The target is a bacterial uracil-DNA glycosylase-like domain-containing protein.

Target sequence: MVITRAELESYRGQTLPDLVGPGLRLLFVGINPGLRAVAVGAPFGGGSNRFYPALFRAGITRAPIVASRGLSAEDRSELQQRGVGITSLVARASARADELDDAELVEGAVLLAAYRDVAIAAGIAVYDPPR

Starting nanobody, numbered sequentially rather than by an antibody scheme: QVQLVESGGGLVQAGGSLRLSCAASGFTSPILVTAWYRQAPGKEREWVAAIFPGIGLTKYADSVKGRFTISRDNAKNTVYLQMNSLKPEDTAVYYCYVLSRRQYWGQGTQVTVSA

Predicted complex (target, then binder):
Amino acid sequence: MVITRAELESYRGQTLPDLVGPGLRLLFVGINPGLRAVAVGAPFGGGSNRFYPALFRAGITRAPIVASRGLSAEDRSELQQRGVGITSLVARASARADELDDAELVEGAVLLAAYRDVAIAAGIAVYDPPR
Amino acid sequence: QVQLVESGGGLVQAGGSLRLSCAASGFTSPILVTAWYRQAPGKEREWVAAIFPGIGLTKYADSVKGRFTISRDNAKNTVYLQMNSLKPEDTAVYYCYVLSRRQYWGQGTQVTVSA
């Protein structure tokens, strides 16, 4: 899929739905989604394949998920069955974390830490995924 | 201004029930977590139950599973804790907690369970 820089910028500020299921054991919590993730409709669905290949190498998925065209129903079901969830604390998309001002970065970090504390108390493992 | 006001505490005999309410006002950002914590005299504050609205998840501490139910009424901006089959070890000050743009705590409501 070829998405121009102008098209990517049109997704700025748009949102990406969470991926969560009832048997959640492992939650990946980011500060906000990237523009490519929103454009393709998949968390971590940009040109980088670091996240989904890492899940495969860790034995979490049966095969590497290719999210560049969005997550299939089968992909979503597999992640949910394995207890994997993906959410963002801030719903609006940006290209890079350094496009957030210093105050937004501090607020996001404090928010993520507070969220993690409650999730850990509730028995949910929480990780910061790559962008 | 954000405010959280707990109510519904009181004195109850073991085996009884109480319903705690947490009325929330002044929130302008999405709520990421709602939870109840409690603190018994001389002990650390401990987590009791939580709702993670964005992911639709509800969790309970093992000590209260099957006896307590956390719920929300979004129309009233109110979080509830239904406490059934109360035991003396449930005696504590119960605090409402909300994570939105930052952490917010209520003032607490006393629950006392007599033997």

All structures and outcomes here are computed predictions, not experimental measurements.

What consequence does F52G/I55V have for binding? Predicted binding becomes far weaker. In the starting design, the binder's CDR2 loop lays F52 against target Y115, V118, A119 and A122, and I55 against target V20. Glycine removes the ring, valine shortens the other side chain, and the variant has no reliable placement on the target. Lost hydrophobic packing is the likely cause, and the starting design remains the incumbent.

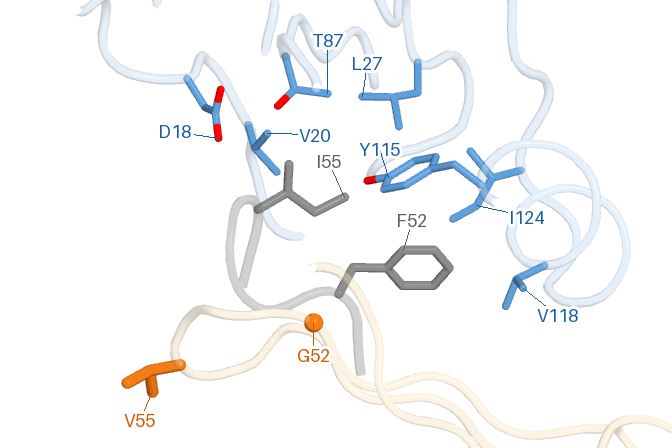
F52G/I55V laid onto the earlier pose near target V20, Y115 and V118, with old side chains gray, new ones orange and target residues blue. The close-ups each come from a single predicted structure, whose polar contacts are dashed; only those that persist from model to model count as bonds in the text.

If I55L/T58I were made, would you call the result a stronger or weaker binder? Neither; it is predicted to be comparable to the incumbent, which stays. Leucine at binder position 55 keeps target V20 and also reaches L27, apparently to little benefit. Position 58 makes no consistent contact with either side chain.

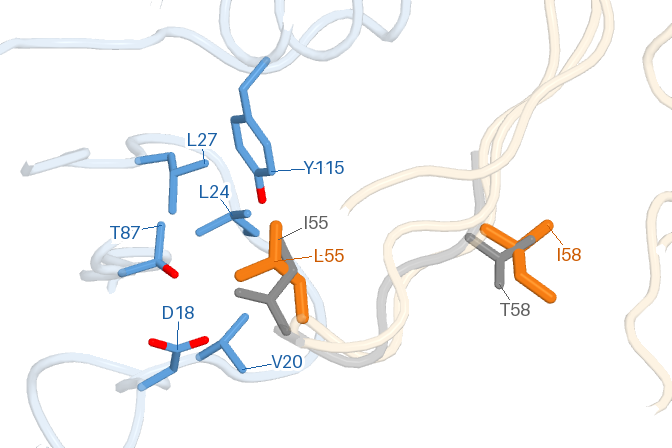
I55L/T58I, shown with target V20, L24 and L27.

Before F52N goes on the order sheet, does it hurt binding? Yes, predicted binding suffers badly, and the variant is dropped. A small polar amide replaces the ring that covered the target helix from Y115 to A122, and no convincing complex forms. This lone substitution suggests that the patch needs a large nonpolar partner.

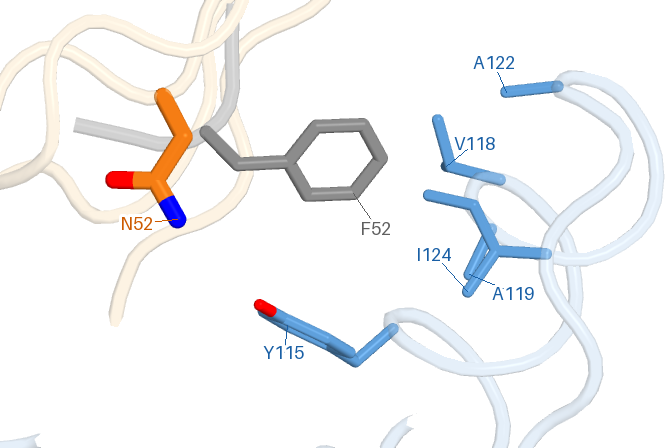
F52N laid onto the earlier pose, beside target Y115, V118, A119 and A122.

Does A50M confer improved recognition of the target? No, modelled recognition worsens sharply. The binder's A50, in CDR2, only grazes target V118, and with methionine there the nanobody no longer docks reliably. There may simply be no room for a long side chain, and alanine stays.

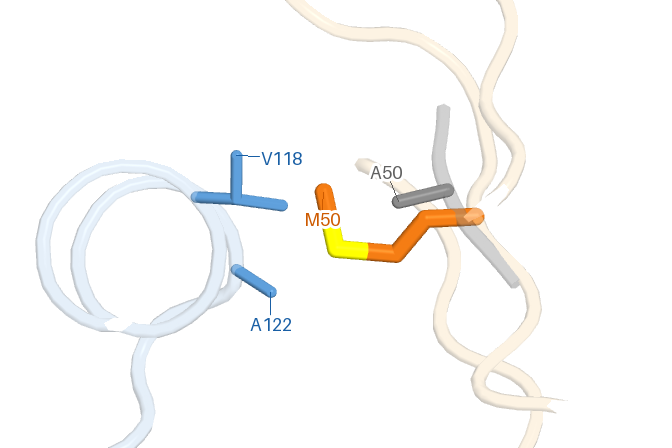
A50M, shown with target V118 and A122.

Is binding gained or reduced with I55W/L99N? Gained, according to the prediction, and this variant becomes the incumbent. Where binder I55 touched only target V20, tryptophan spreads across D18, V20, L24, L27, T87 and Y115 and hydrogen-bonds to D18. A broad ring with a polar NH seems well suited to a greasy patch that includes an acid.

In CDR3, binder N99 keeps target A114 but gives up leucine's contacts with L111 and Y115. Among other shifts, the backbone of binder G54 gains a hydrogen bond to target Y115. The tryptophan is the tempting explanation, but the two substitutions share the result.

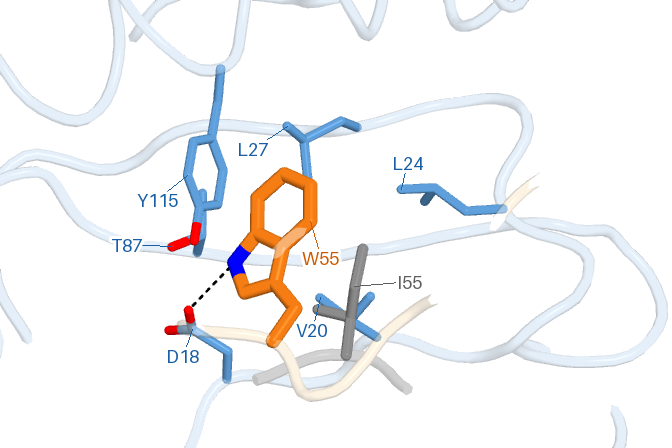
I55W among target D18, V20, L24, L27, T87 and Y115.

Up, down, or flat: binding after L32H/L57F? Flat, as computed, so neither substitution is kept. In the binder's CDR1, histidine meets the same target residues as L32, namely L111 and A114. Binder F57 extends leucine's contact with target P22 to V20, G21 and L24, while binder F52 loses target A119. Touching more residues does not automatically make a better design.

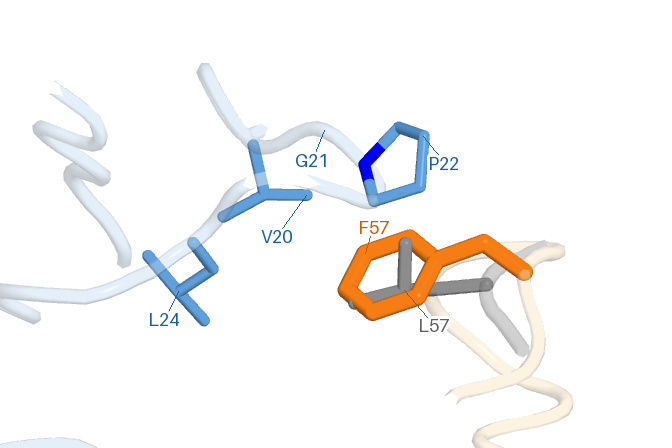
L57F beside target V20, G21, P22 and L24.

What does F52I/R101T do to binding? It is expected to become far weaker, and the incumbent stands. Isoleucine is hydrophobic but lacks the flat face that binder F52 presents to target Y115, V118 and A119. Threonine cannot reproduce the salt bridge from binder R101 to target E107. No dependable pose remains, and either loss could be responsible.

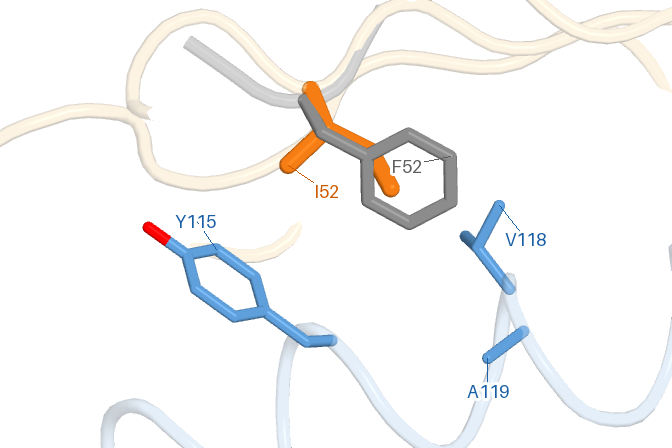
F52I, shown with target Y115, V118 and A119.

Would P53F/N99L make a stronger or weaker binder? Weaker, the prediction says, so it is set aside. Binder P53 brushes target Y115, whereas phenylalanine finds no lasting contact. Leucine at binder position 99 recovers target L111 and Y115, but the hydrogen bond from binder G54 to Y115 disappears. Removing proline may reshape CDR2, or leucine may shift how the nanobody sits; this pair cannot separate the two.

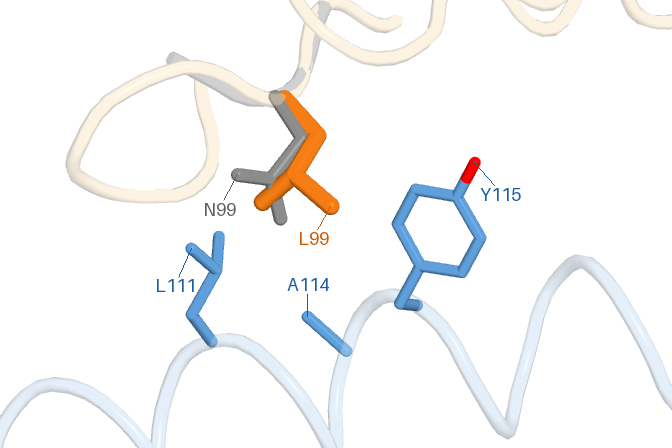
N99L near target L111, A114 and Y115, with the old binder laid onto the new pose.

Before I order S29Y, does it hurt binding? No, it is predicted to help, and it joins the incumbent. Serine at this CDR1 position has no stable contact with the target. Tyrosine reaches far enough to hydrogen-bond to target E107 and rest against V110, which binder L32 now touches too. The gain plausibly comes from extending the interface along the helix.

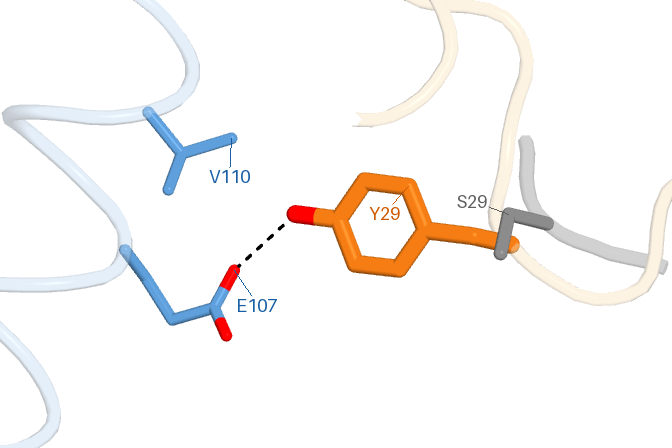
S29Y beside target E107 and V110.

Does Y29F/R101F improve recognition of the target? No, predicted recognition worsens, and the variant is discarded. Without its hydroxyl, binder residue 29 loses both target E107 and V110. Binder F101 still touches V110 but cannot form arginine's salt bridge to E107. Both polar links to that glutamate vanish together, which probably explains the decline.

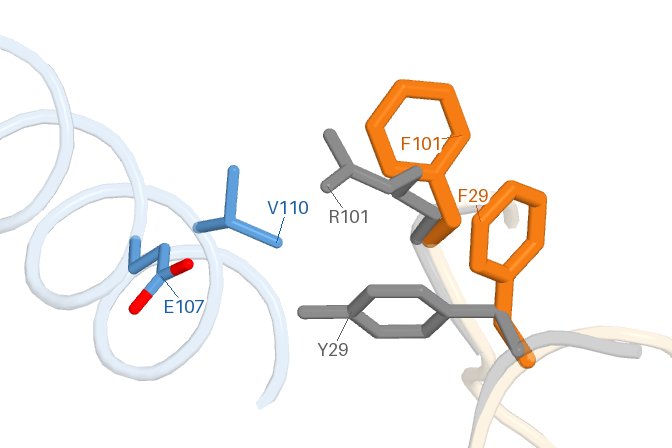
Y29F/R101F, shown with target E107 and V110.

Is binding gained or reduced with V33L/N99Q? Greatly reduced in the model, leaving the incumbent in place. Binder V33 sits against target A114, Y115 and V118, and binder N99 against A114. Each substitution adds just one carbon, yet the variant finds no credible docking position. The fit against this helix may be too tight for extra bulk at one or both sites.

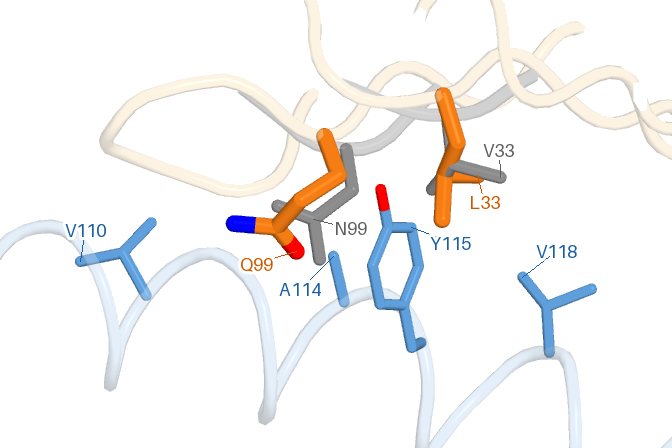
V33L/N99Q near target V110, A114, Y115 and V118.

Up, down, or flat: binding after Y97F/N99K? Down, by a large predicted margin, so neither is carried forward. Binder residues 97 and 99 still touch target V118 and A114, respectively, so their own contacts do not explain the drop. Changes elsewhere may contribute, including loss of the hydrogen bond between binder G54 and target Y115.

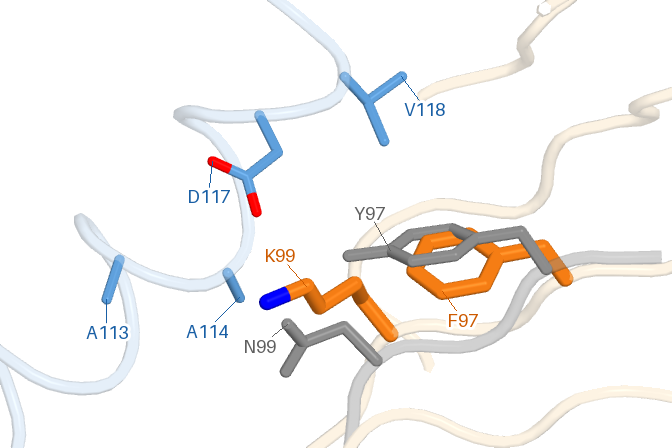
Y97F/N99K near target A113, A114, D117 and V118.

What consequence does T34L have for binding? Essentially none is predicted, and threonine stays. Neither side chain at this binder position engages the target steadily. Indirect changes appear to balance: for example, binder N99 gains a hydrogen bond to the backbone of target A114, while binder Y29 and L32 lose their packing against target V110.

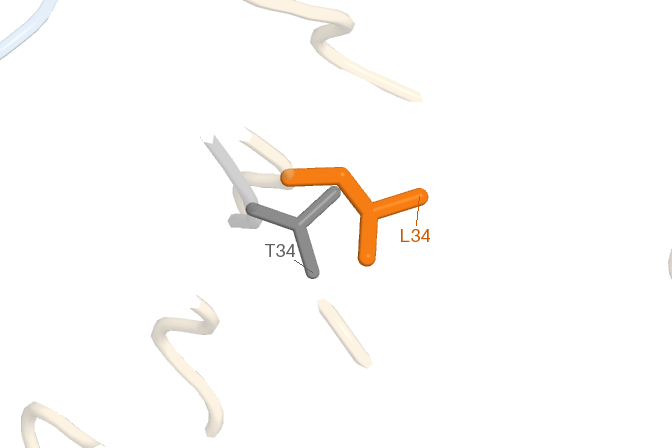
T34L, with no target residue near enough to be drawn.

If L32I/Y97R were made, would the binder be stronger or weaker? Stronger, as modelled, and this variant takes over as the incumbent. Binder I32 keeps target L111 and A114 and trades V110 for Y115. At binder position 97, arginine exchanges tyrosine's contact with target V118 for a salt bridge to D117. Pairing with another acid on the helix is an appealing explanation, though neither substitution is tested alone.

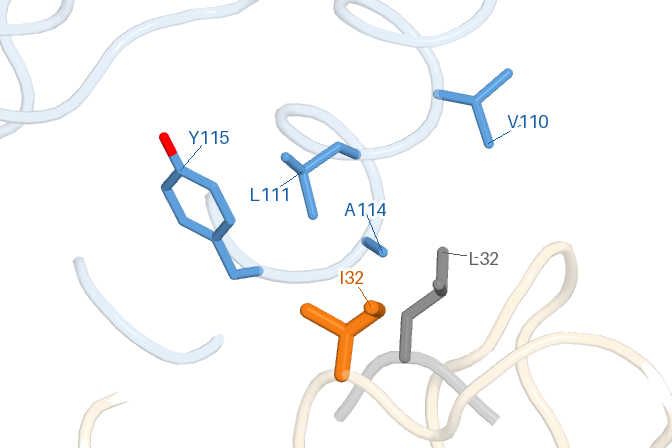
L32I beside target V110, L111, A114 and Y115.

Before R97G/R101K goes on the order sheet, does it hurt binding? Yes, computed binding suffers severely, and the incumbent holds. Glycine removes the binder's salt bridge to target D117. Lysine keeps the charge that paired with target E107, but has less reach and fewer hydrogen-bonding options than arginine. The variant has no trustworthy pose, and the damage cannot be assigned to either substitution alone.

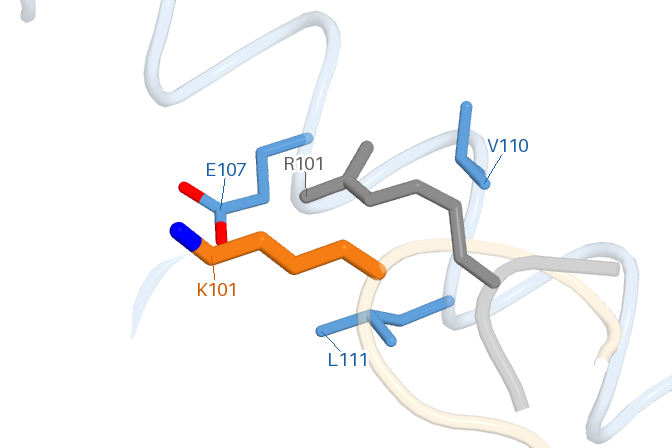
R101K, shown with target E107, V110 and L111.

The best design overall carries S29Y/L32I/I55W/Y97R/L99N. It has a confidently modelled interface and is predicted to bind far better than the starting nanobody.

Final sequence: QVQLVESGGGLVQAGGSLRLSCAASGFTYPIIVTAWYRQAPGKEREWVAAIFPGWGLTKYADSVKGRFTISRDNAKNTVYLQMNSLKPEDTAVYYCRVNSRRQYWGQGTQVTVSA

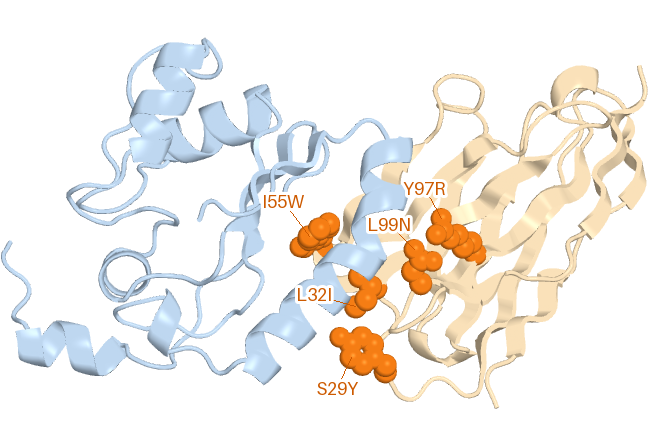
The whole final complex, with the target pale blue, the binder pale orange and side chains that differ from the start as orange spheres.

The predictions favor a binder that covers the nonpolar face of the target helix from L111 to A122. Binder I32, V33, W47 and F52 do that job, and the clearest case is for phenylalanine at 52, since every variant lacking it fares far worse. Beside the helix, tryptophan at binder position 55 offers broad packing and a hydrogen bond to target D18, while binder L57 and K59 meet the target loop at P22 and L24.

They also favor polar partners for the helix's acids: arginine at binder position 97 for target D117, and at 101 for target E107. Tyrosine at binder position 29 helps as a lone substitution, although its contacts are not among those seen in the final complex. At binder position 99, a compact asparagine fits against target A114 and hydrogen-bonds to its backbone.

What the predictions discourage is stripping away those polar partners or crowding the helix. Methionine at binder position 50 is strongly disfavored, and larger residues at 33 and 99 deserve caution, though they appear only in paired substitutions. Extra hydrophobic bulk at binder positions 34, 57 and 58 brings no evident gain in the variants tried.